Biochemist: Which surface does the binder cover? The target is a response regulatory domain-containing protein from a Candidatus Rokubacteria bacterium, possibly just one domain of it, and the binder is a nanobody.

The target sequence is: MAAAAETLPNLRGISTLLIEDNVDFRDAMETILQLCGARTIPVSSISEARASLETGPPDIIVSDLVLPDGTGADFMDWLRDLPSQKGGAVAVVAVTAFPHYFPAVKTRGFAAYLVKPVDLSDLCWTVASILGRGSRATSAPAP

The starting nanobody is: DVQLQASGGGSVQAGGSLRLSCVASQNLSSKSIWGWYRQVPGSQRERVALIYGGRRKIAGSVEGRFTISRDNAKNSIYLQMNNLKPEDSAVYYCRAFSNGVYWGQGTQVTVSS

Modelled complex:
Amino acid sequence: MAAAAETLPNLRGISTLLIEDNVDFRDAMETILQLCGARTIPVSSISEARASLETGPPDIIVSDLVLPDGTGADFMDWLRDLPSQKGGAVAVVAVTAFPHYFPAVKTRGFAAYLVKPVDLSDLCWTVASILGRGSRATSAPAP
Amino acid sequence: DVQLQASGGGSVQAGGSLRLSCVASQNLSSKSIWGWYRQVPGSQRERVALIYGGRRKIAGSVEGRFTISRDNAKNSIYLQMNNLKPEDSAVYYCRAFSNGVYWGQGTQVTVSS
Repeated sequence: MAAAAETLPNLRGISTLLIEDNVDFRDAMETILQLCGARTIPVSSISEARASLETGPPDIIVSDLVLPDGTGADFMDWLRDLPSQKGGAVAVVAVTAFPHYFPAVKTRGFAAYLVKPVDLSDLCWTVASILGRGSRATSAPAP
Repeated sequence: DVQLQASGGGSVQAGGSLRLSCVASQNLSSKSIWGWYRQVPGSQRERVALIYGGRRKIAGSVEGRFTISRDNAKNSIYLQMNNLKPEDSAVYYCRAFSNGVYWGQGTQVTVSS
């Protein structure tokens, strides 16, 4: 067999707001989400994310914890003050270069955490798991 | 460091074919996403084709005319471009997403009517 191919979940019909200020990582994460079939709205700041939410809430948000105009935690606090129909209950996946902050960030109600550099297939499966779109199948053990 | 080298560009008349190649300086993981992008001067770079494992995505403007493929043994991807049109003229770049993001330098494609 070819090396175990990276399977990807089916995220068709899912909208994702992606908050990441680094151009290359934003494009990479947007690309993998689009390969899974998700409609992805890439933004580079908290202010852009807030503006995007005014046009309608996404199904899920993927956000860096460190952004040019604040933190992902500041964004989370703002988001959770919104009514549910405006996105106040939308699940948020945190992306971080600083995994030692996980306990403090976990208390802010993030649905999951991913450590940079992100395994891009892990991003898609994390989104799928949170939205009830499947789980990654386990590989057969190597002999 | 991974480096990508794109080649195979050239001049061709409308209706012709070209095959672009992109080779990586090291083996990239099966978890890598490869892609072809193109850019006309003064415009933003546009995604043309992606390949990840057995999944492919082709831009609507070239669907049915372009095919992306991967040869793991040669650390390469290819873009087969058939029935070329003048609007396909651009610099074509390959890109790989692996444990980092890597770009090729680009190869010029020119399609004359």

Structural biologist: It covers a helical face running from the target's Asp24 to Leu35, along with Leu120 on another helix and the loop residues Glu6, Leu8, Pro9 and Asp119. Numbering is sequential along each chain, not an antibody scheme. All the structures and binding outcomes here are computed, not measured.

Biochemist: The first step mutates lysine 31 to asparagine in CDR1. The lysine forms salt bridges with the target's Glu6 and Asp119. Is the predicted effect on affinity enhancing, neutral or detrimental?

Structural biologist: Detrimental. The variant has no reliable pose, but losing a positive charge between acidic side chains is a likely cause.

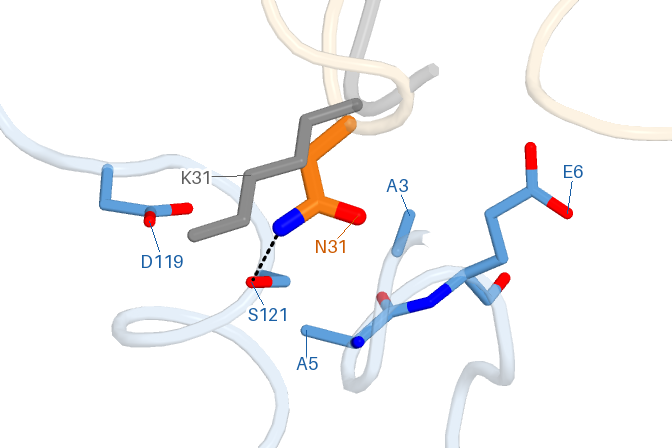
Lysine 31 to asparagine near the target's Glu6 and Asp119, with the old side chain gray, the new one orange and target residues blue, as in all close-ups. In every panel, a dashed line is a polar contact in that particular model; the text counts only contacts that most of the models share.

Biochemist: In CDR3, Asn99 makes no consistent contact with the target. What's the verdict on asparagine 99 to tyrosine?

Structural biologist: Neutral, with predicted binding about unchanged. The ring reaches the target's Pro117, apparently too peripheral a contact to matter. The starting design remains the current lead.

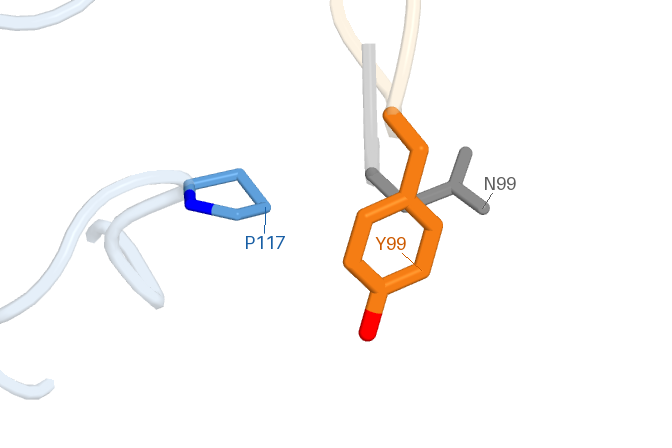
Asparagine 99 to tyrosine, with the target's Pro117.

Biochemist: Back at the lysine that pairs with the target's Glu6 and Asp119, how does lysine 31 to tyrosine fare against the current lead?

Structural biologist: It's predicted to fare worse, and its placement is uncertain. An aromatic ring presumably can't stand in for the charge.

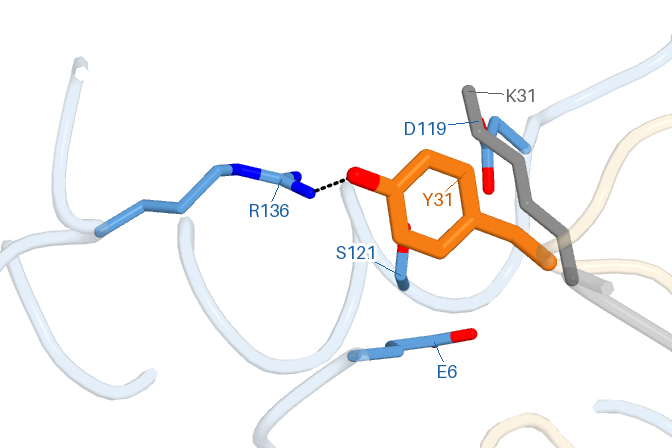
Lysine 31 to tyrosine, with the target's Glu6, Asp119 and Ser121.

Biochemist: Does asparagine 99 to arginine, at that position with no steady contact, do anything to binding?

Structural biologist: Not really, it's predicted to be neutral. The arginine only grazes the target's Pro117 and finds no acidic partner, so we keep the asparagine.

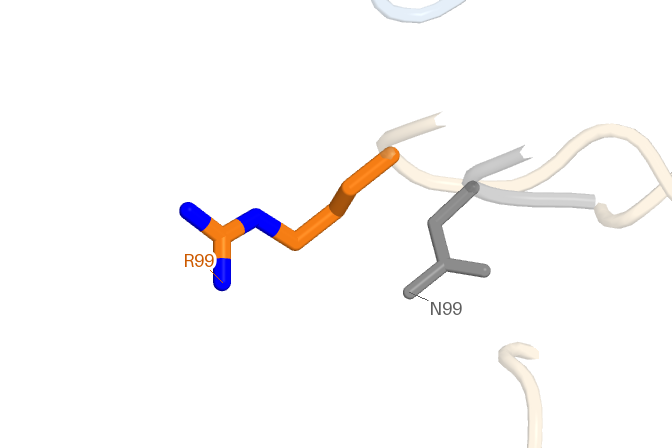
Arginine replacing asparagine 99, with no target residue close enough to draw.

Biochemist: Now arginine 55 to methionine in CDR2, together with valine 101 to arginine in CDR3. Arg55 hydrogen-bonds to the backbone of the target's Leu8 and Pro9, and Val101 rests against its Asp24. How would you classify the pair?

Structural biologist: Detrimental to predicted affinity, with no dependable model of the complex. Methionine can't donate those hydrogen bonds, and arginine may fit poorly at 101, but I can't separate the effects.

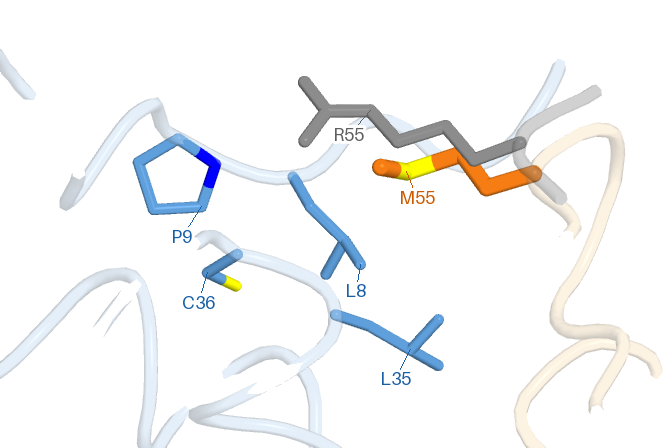
Arginine 55 to methionine, with the target's Leu8, Pro9, Leu35 and Cys36.

Biochemist: Arg95 in CDR3 makes salt bridges to the target's Asp24 and Asp27. Your verdict on arginine 95 to threonine?

Structural biologist: Unfavourable, with weaker predicted binding. No clear pose emerges. Threonine is short and uncharged, so it probably leaves those aspartates without a partner.

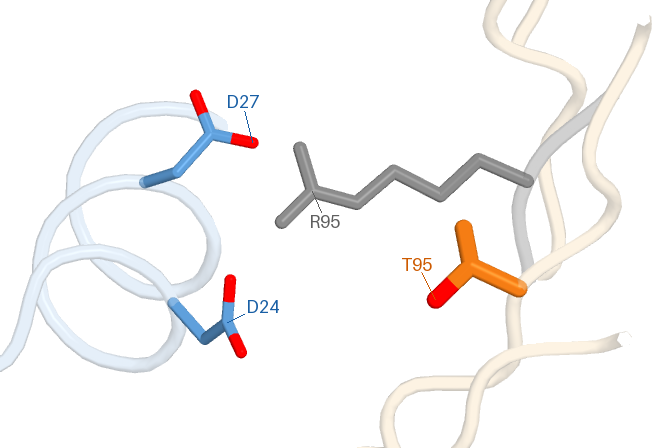
Arginine 95 to threonine, with the target's Asp24 and Asp27.

Biochemist: Gly100, also in CDR3, has no steady hold on the target. How does glycine 100 to arginine compare with the current lead?

Structural biologist: It fares better in the prediction and becomes the current lead. The contacts don't explain why: the arginine has no steady partner either, and the binder's Arg95 loses its packing on the target's Asp27, though their salt bridge stays. A stiffer loop or general attraction to an acidic surface is possible.

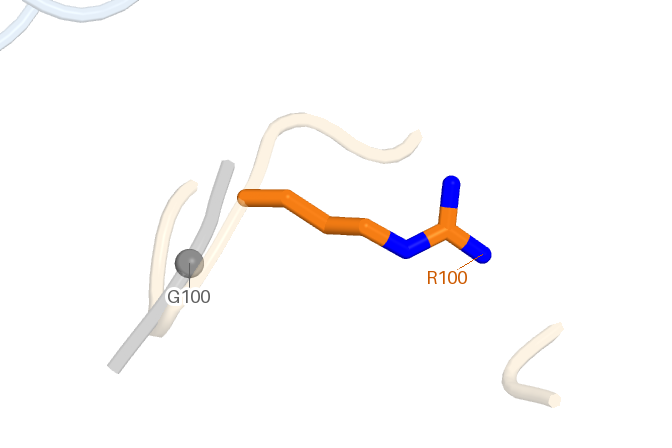
Glycine 100 to arginine, with no target residue near enough to show.

Biochemist: In this background, Lys31 lies against the target's Glu6 and forms a salt bridge with Asp119. Does lysine 31 to tyrosine change anything here?

Structural biologist: Yes, it greatly weakens predicted binding, and again there's no trustworthy pose. Both uncharged replacements lose ground, which suggests the charge matters.

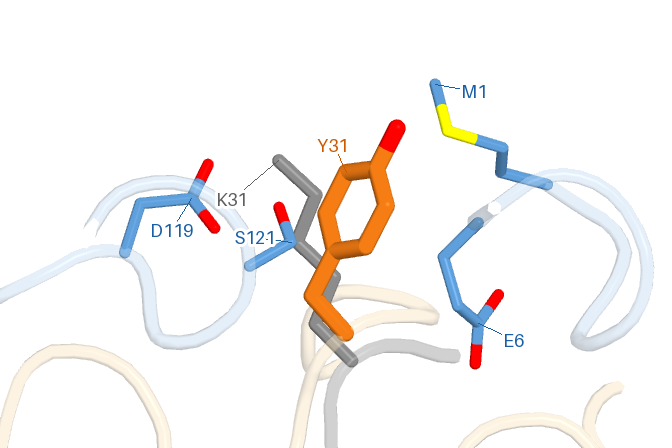
Lysine 31 to tyrosine in the Arg100 background, with the target's Glu6, Asp119 and Ser121.

Biochemist: Leu50 in CDR2 sits against Thr31 and Leu35 on the target's helix. Is leucine 50 to asparagine enhancing, neutral or detrimental?

Structural biologist: Strongly enhancing, by prediction, so it's carried forward. Asn50 keeps only the Thr31 contact, and the binder's Lys31 stops packing on the target's Glu6. But the framework gains: Tyr37 hydrogen-bonds to the target's Asp27, and Arg47 forms a salt bridge with its Glu30. The smaller polar side chain may let the nanobody settle differently on the helix.

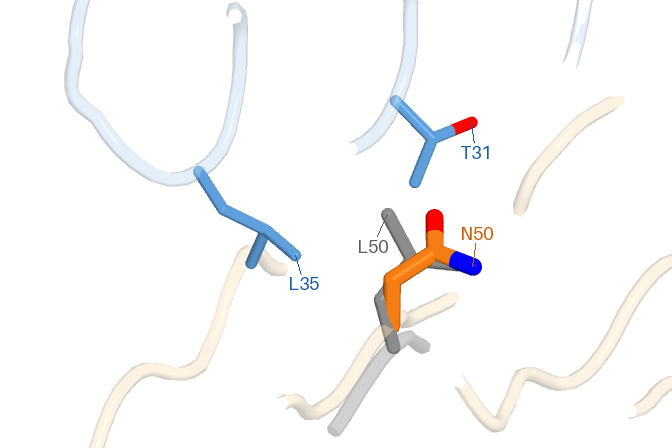
Leucine 50 to asparagine, with the target's Thr31 and Leu35.

Biochemist: Arg55 now hydrogen-bonds to the backbone of the target's Leu8, Pro9 and Leu35, and packs against both leucines. What's the verdict on arginine 55 to phenylalanine?

Structural biologist: Neutral. Predicted binding is about the same, and the arginine stays. The ring lies against the target's Thr7 and Leu8, and the binder's Lys31 regains its packing on Glu6. That packing may offset the lost hydrogen bonds, which evidently aren't indispensable.

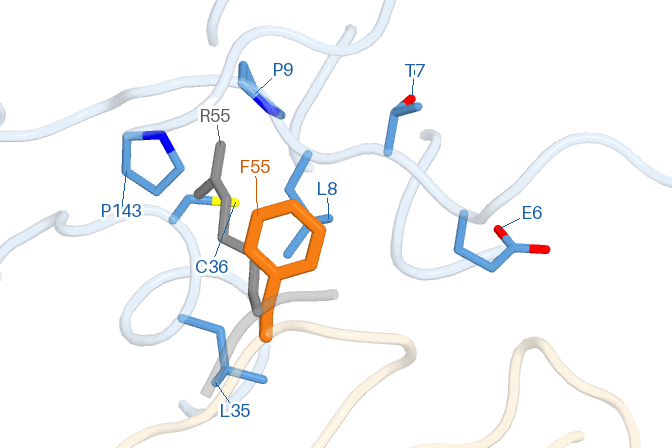
Arginine 55 to phenylalanine, with target residues including Thr7, Leu8, Pro9 and Leu35.

Biochemist: Ile33 in CDR1 touches the target's Ile32 and Leu120. How does isoleucine 33 to aspartate fare?

Structural biologist: Far worse in the prediction, without a credible pose. Burying a carboxylate against hydrophobic side chains would cost it its water and offer no compensating charge.

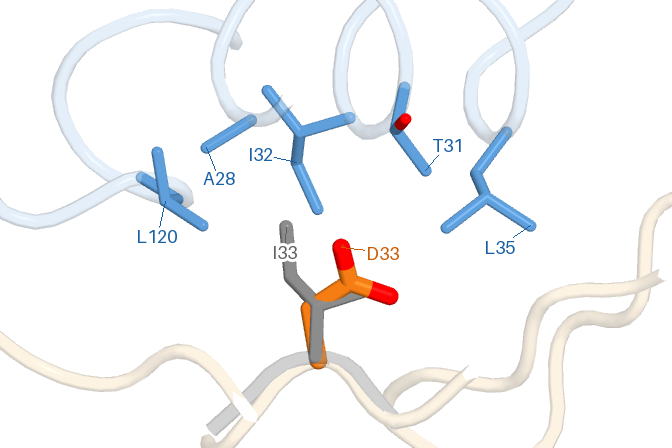
Isoleucine 33 to aspartate, with the target's Thr31, Ile32, Leu35 and Leu120.

Biochemist: Next come tyrosine 52 to glutamate and arginine 55 to asparagine. Tyr52 packs against the target's Glu6, Leu8 and Ile32, while Arg55 holds the backbone of its Leu8, Pro9 and Leu35. Do they affect binding?

Structural biologist: Yes, they're predicted to weaken it greatly, and the pose is unresolved. Glutamate would put a negative charge beside the target's Glu6 and remove a ring from a greasy patch, while asparagine shortens the reach at 55. Either or both could be responsible.

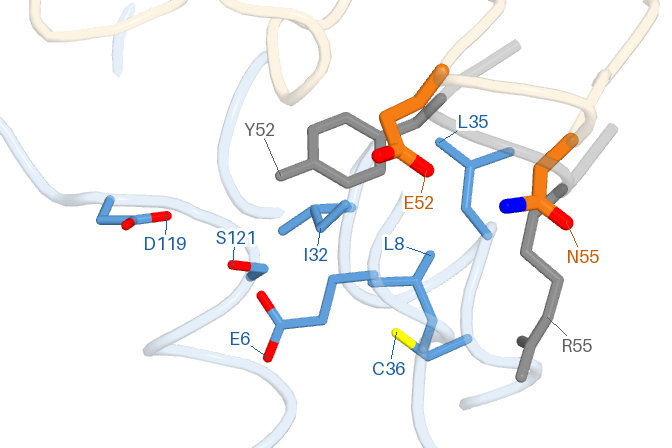
Tyrosine 52 to glutamate and arginine 55 to asparagine, with the target's Glu6, Leu8, Ile32 and Leu35.

Biochemist: In the current lead, Arg95 pairs with the target's Asp27. How would you classify arginine 95 to glycine?

Structural biologist: Strongly detrimental to predicted affinity, with no reliable placement. As with threonine, the missing salt bridge is the likely cause, and glycine may also loosen the base of CDR3.

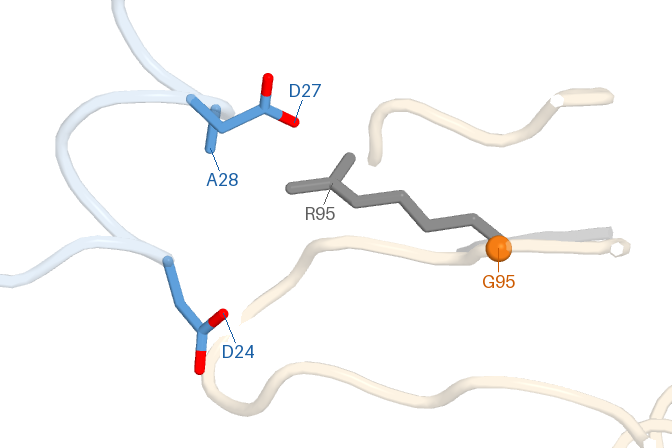
Arginine 95 to glycine, laid onto the earlier design's pose, with the target's Asp24, Asp27 and Ala28.

Biochemist: And the verdict on tyrosine 52 to phenylalanine, at the ring touching the target's Glu6, Leu8 and Ile32?

Structural biologist: Favourable: predicted binding improves, making this the current lead. Phe52 keeps those contacts and adds the target's Ser121. The binder's Lys31 packs on Glu6 again, and its Asn99 reaches Pro117. Without a hydroxyl to accommodate, the ring probably sits more comfortably in this partly hydrophobic site.

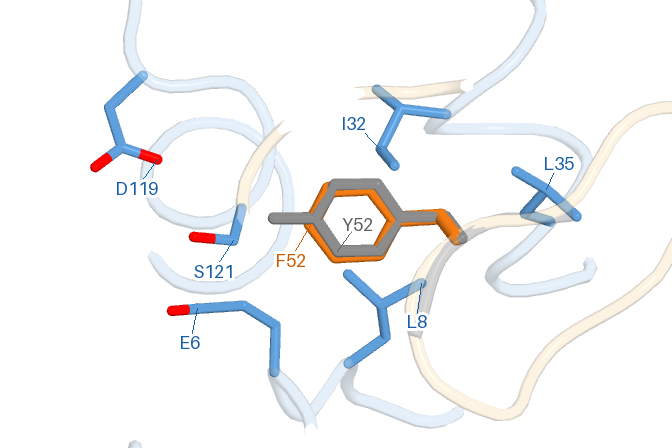
Tyrosine 52 to phenylalanine, with the target's Glu6, Leu8, Ile32 and Ser121.

Biochemist: Asn50 touches only the target's Thr31. How does the reversal, asparagine 50 to leucine, compare with the current lead?

Structural biologist: It's predicted to fare far worse. Leucine also touches just Thr31. The binder's Arg47 gains a hydrogen bond to the target's Gln34 but loses its salt bridge to Glu30, and Tyr37 lets go of Asp27. That supports the idea that position 50 acts through how its neighbours meet the helix.

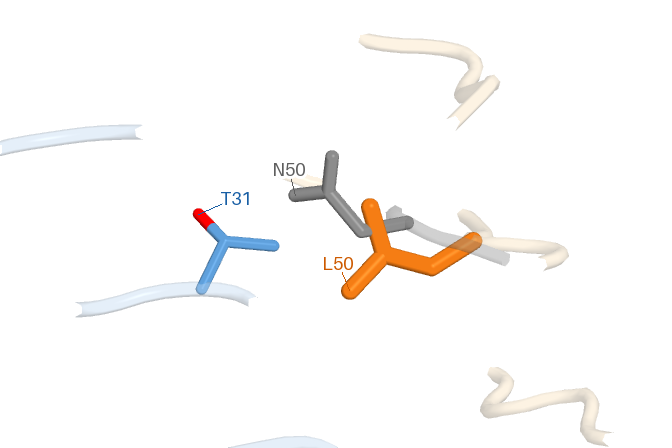
Asparagine 50 to leucine, with the target's Thr31.

Biochemist: Gly53 in CDR2 only brushes the target's Glu6. Does glycine 53 to methionine do anything?

Structural biologist: Yes, it weakens predicted binding a great deal, despite adding contacts. Methionine packs against the target's Glu6 and Leu8, the binder's Phe52 trades Glu6 for Leu120, and Arg47 hydrogen-bonds to the target's Gln34. The added bulk may displace the ring, or the turn may need glycine's flexibility.

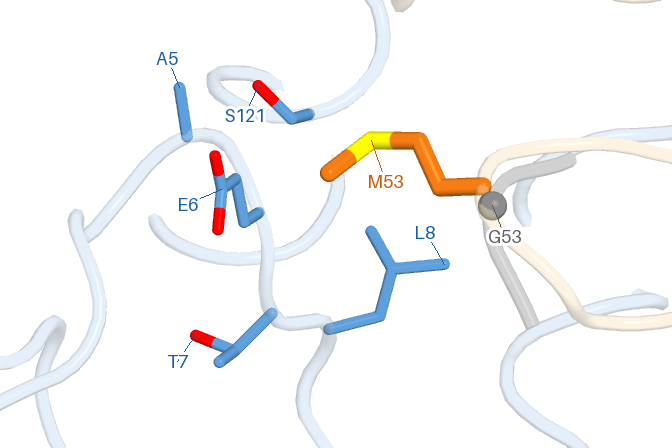
Glycine 53 to methionine, with the target's Glu6, Thr7 and Leu8.

Biochemist: Take phenylalanine 97 to tyrosine with valine 101 to tryptophan, both in CDR3. Phe97 contacts the target's Asp24, Phe25, Ala28 and Leu120, and Val101 touches its Asp24. Enhancing, neutral or detrimental?

Structural biologist: Enhancing in the prediction, and both mutations join the current lead. Tyr97 keeps only Ala28 and Leu120, while Trp101 spreads over the target's Asp24, Asp27, Ala28 and Thr31, with hydrogen bonds to Asp24 involving both partners' backbones. The binder's Asn50 gains the target's Leu35, and Lys57 gains Gln34. The Tyr37 contact with Asp27 and the Arg47 salt bridge disappear, so neither seems essential. The broad indole may compensate, but this step can't credit either mutation alone.

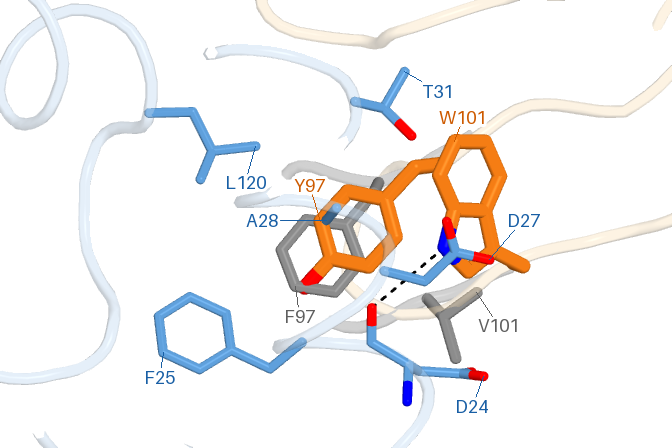
Phenylalanine 97 to tyrosine and valine 101 to tryptophan, with the target's Asp24, Phe25, Asp27, Ala28, Thr31 and Leu120.

Biochemist: With Trp101 covering the target's helix from Asp24 to Thr31, what's the verdict on tryptophan 101 to tyrosine?

Structural biologist: Unfavourable, with weaker predicted binding. Tyrosine still packs against the target's Asp24, Asp27 and Ala28, and it hydrogen-bonds to Asp27 and the Ala28 backbone. But it loses Thr31 and the hydrogen bonds to Asp24, so tryptophan's size and geometry seem the better match.

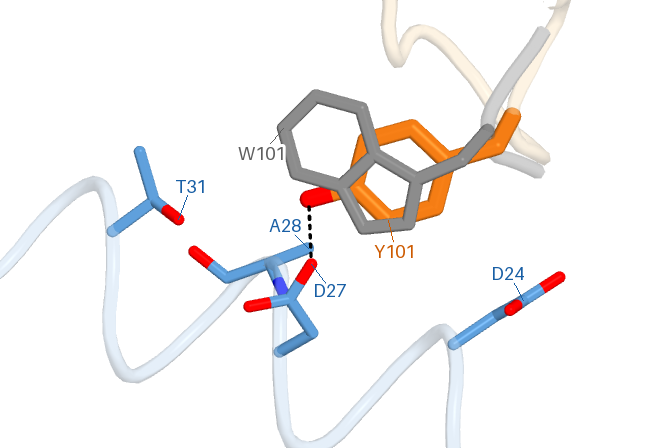
Tryptophan 101 to tyrosine, with the target's Asp24, Asp27, Ala28 and Thr31.

Biochemist: Which design comes out best overall?

Structural biologist: The one carrying leucine 50 to asparagine, tyrosine 52 to phenylalanine, phenylalanine 97 to tyrosine, glycine 100 to arginine and valine 101 to tryptophan. It's predicted to bind far better than the start, with a confidently modelled interface.

Its sequence is: DVQLQASGGGSVQAGGSLRLSCVASQNLSSKSIWGWYRQVPGSQRERVANIFGGRRKIAGSVEGRFTISRDNAKNSIYLQMNNLKPEDSAVYYCRAYSNRWYWGQGTQVTVSS

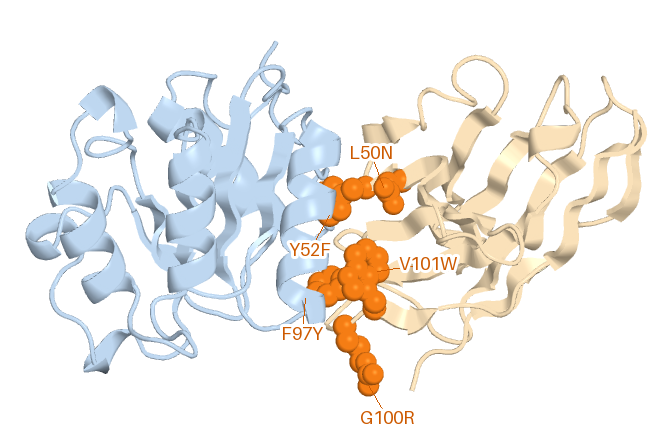
The final complex, with the target pale blue, the binder pale orange and the side chains that differ from the start as orange spheres.

Biochemist: So what does this target want from a binder?

Structural biologist: The predictions favour a hydrophobic centre flanked by positive charges. The binder's Ile33, Phe52 and Tyr97 together cover the target's Leu8, Ala28, Ile32 and Leu120, while Lys31 pairs with its Asp119 and Arg95 with its Asp27. Along the helix, they favour a small polar asparagine at binder position 50 and a broad tryptophan at 101. Arginine at 100 helps for unclear reasons, position 55 accepts arginine or phenylalanine, and 99 seems indifferent to the changes tried.

They argue against removing the charge at binder position 31 or 95, restoring leucine at 50, putting bulk at 53, or placing an acid in the hydrophobic centre, at 33 and probably at 52.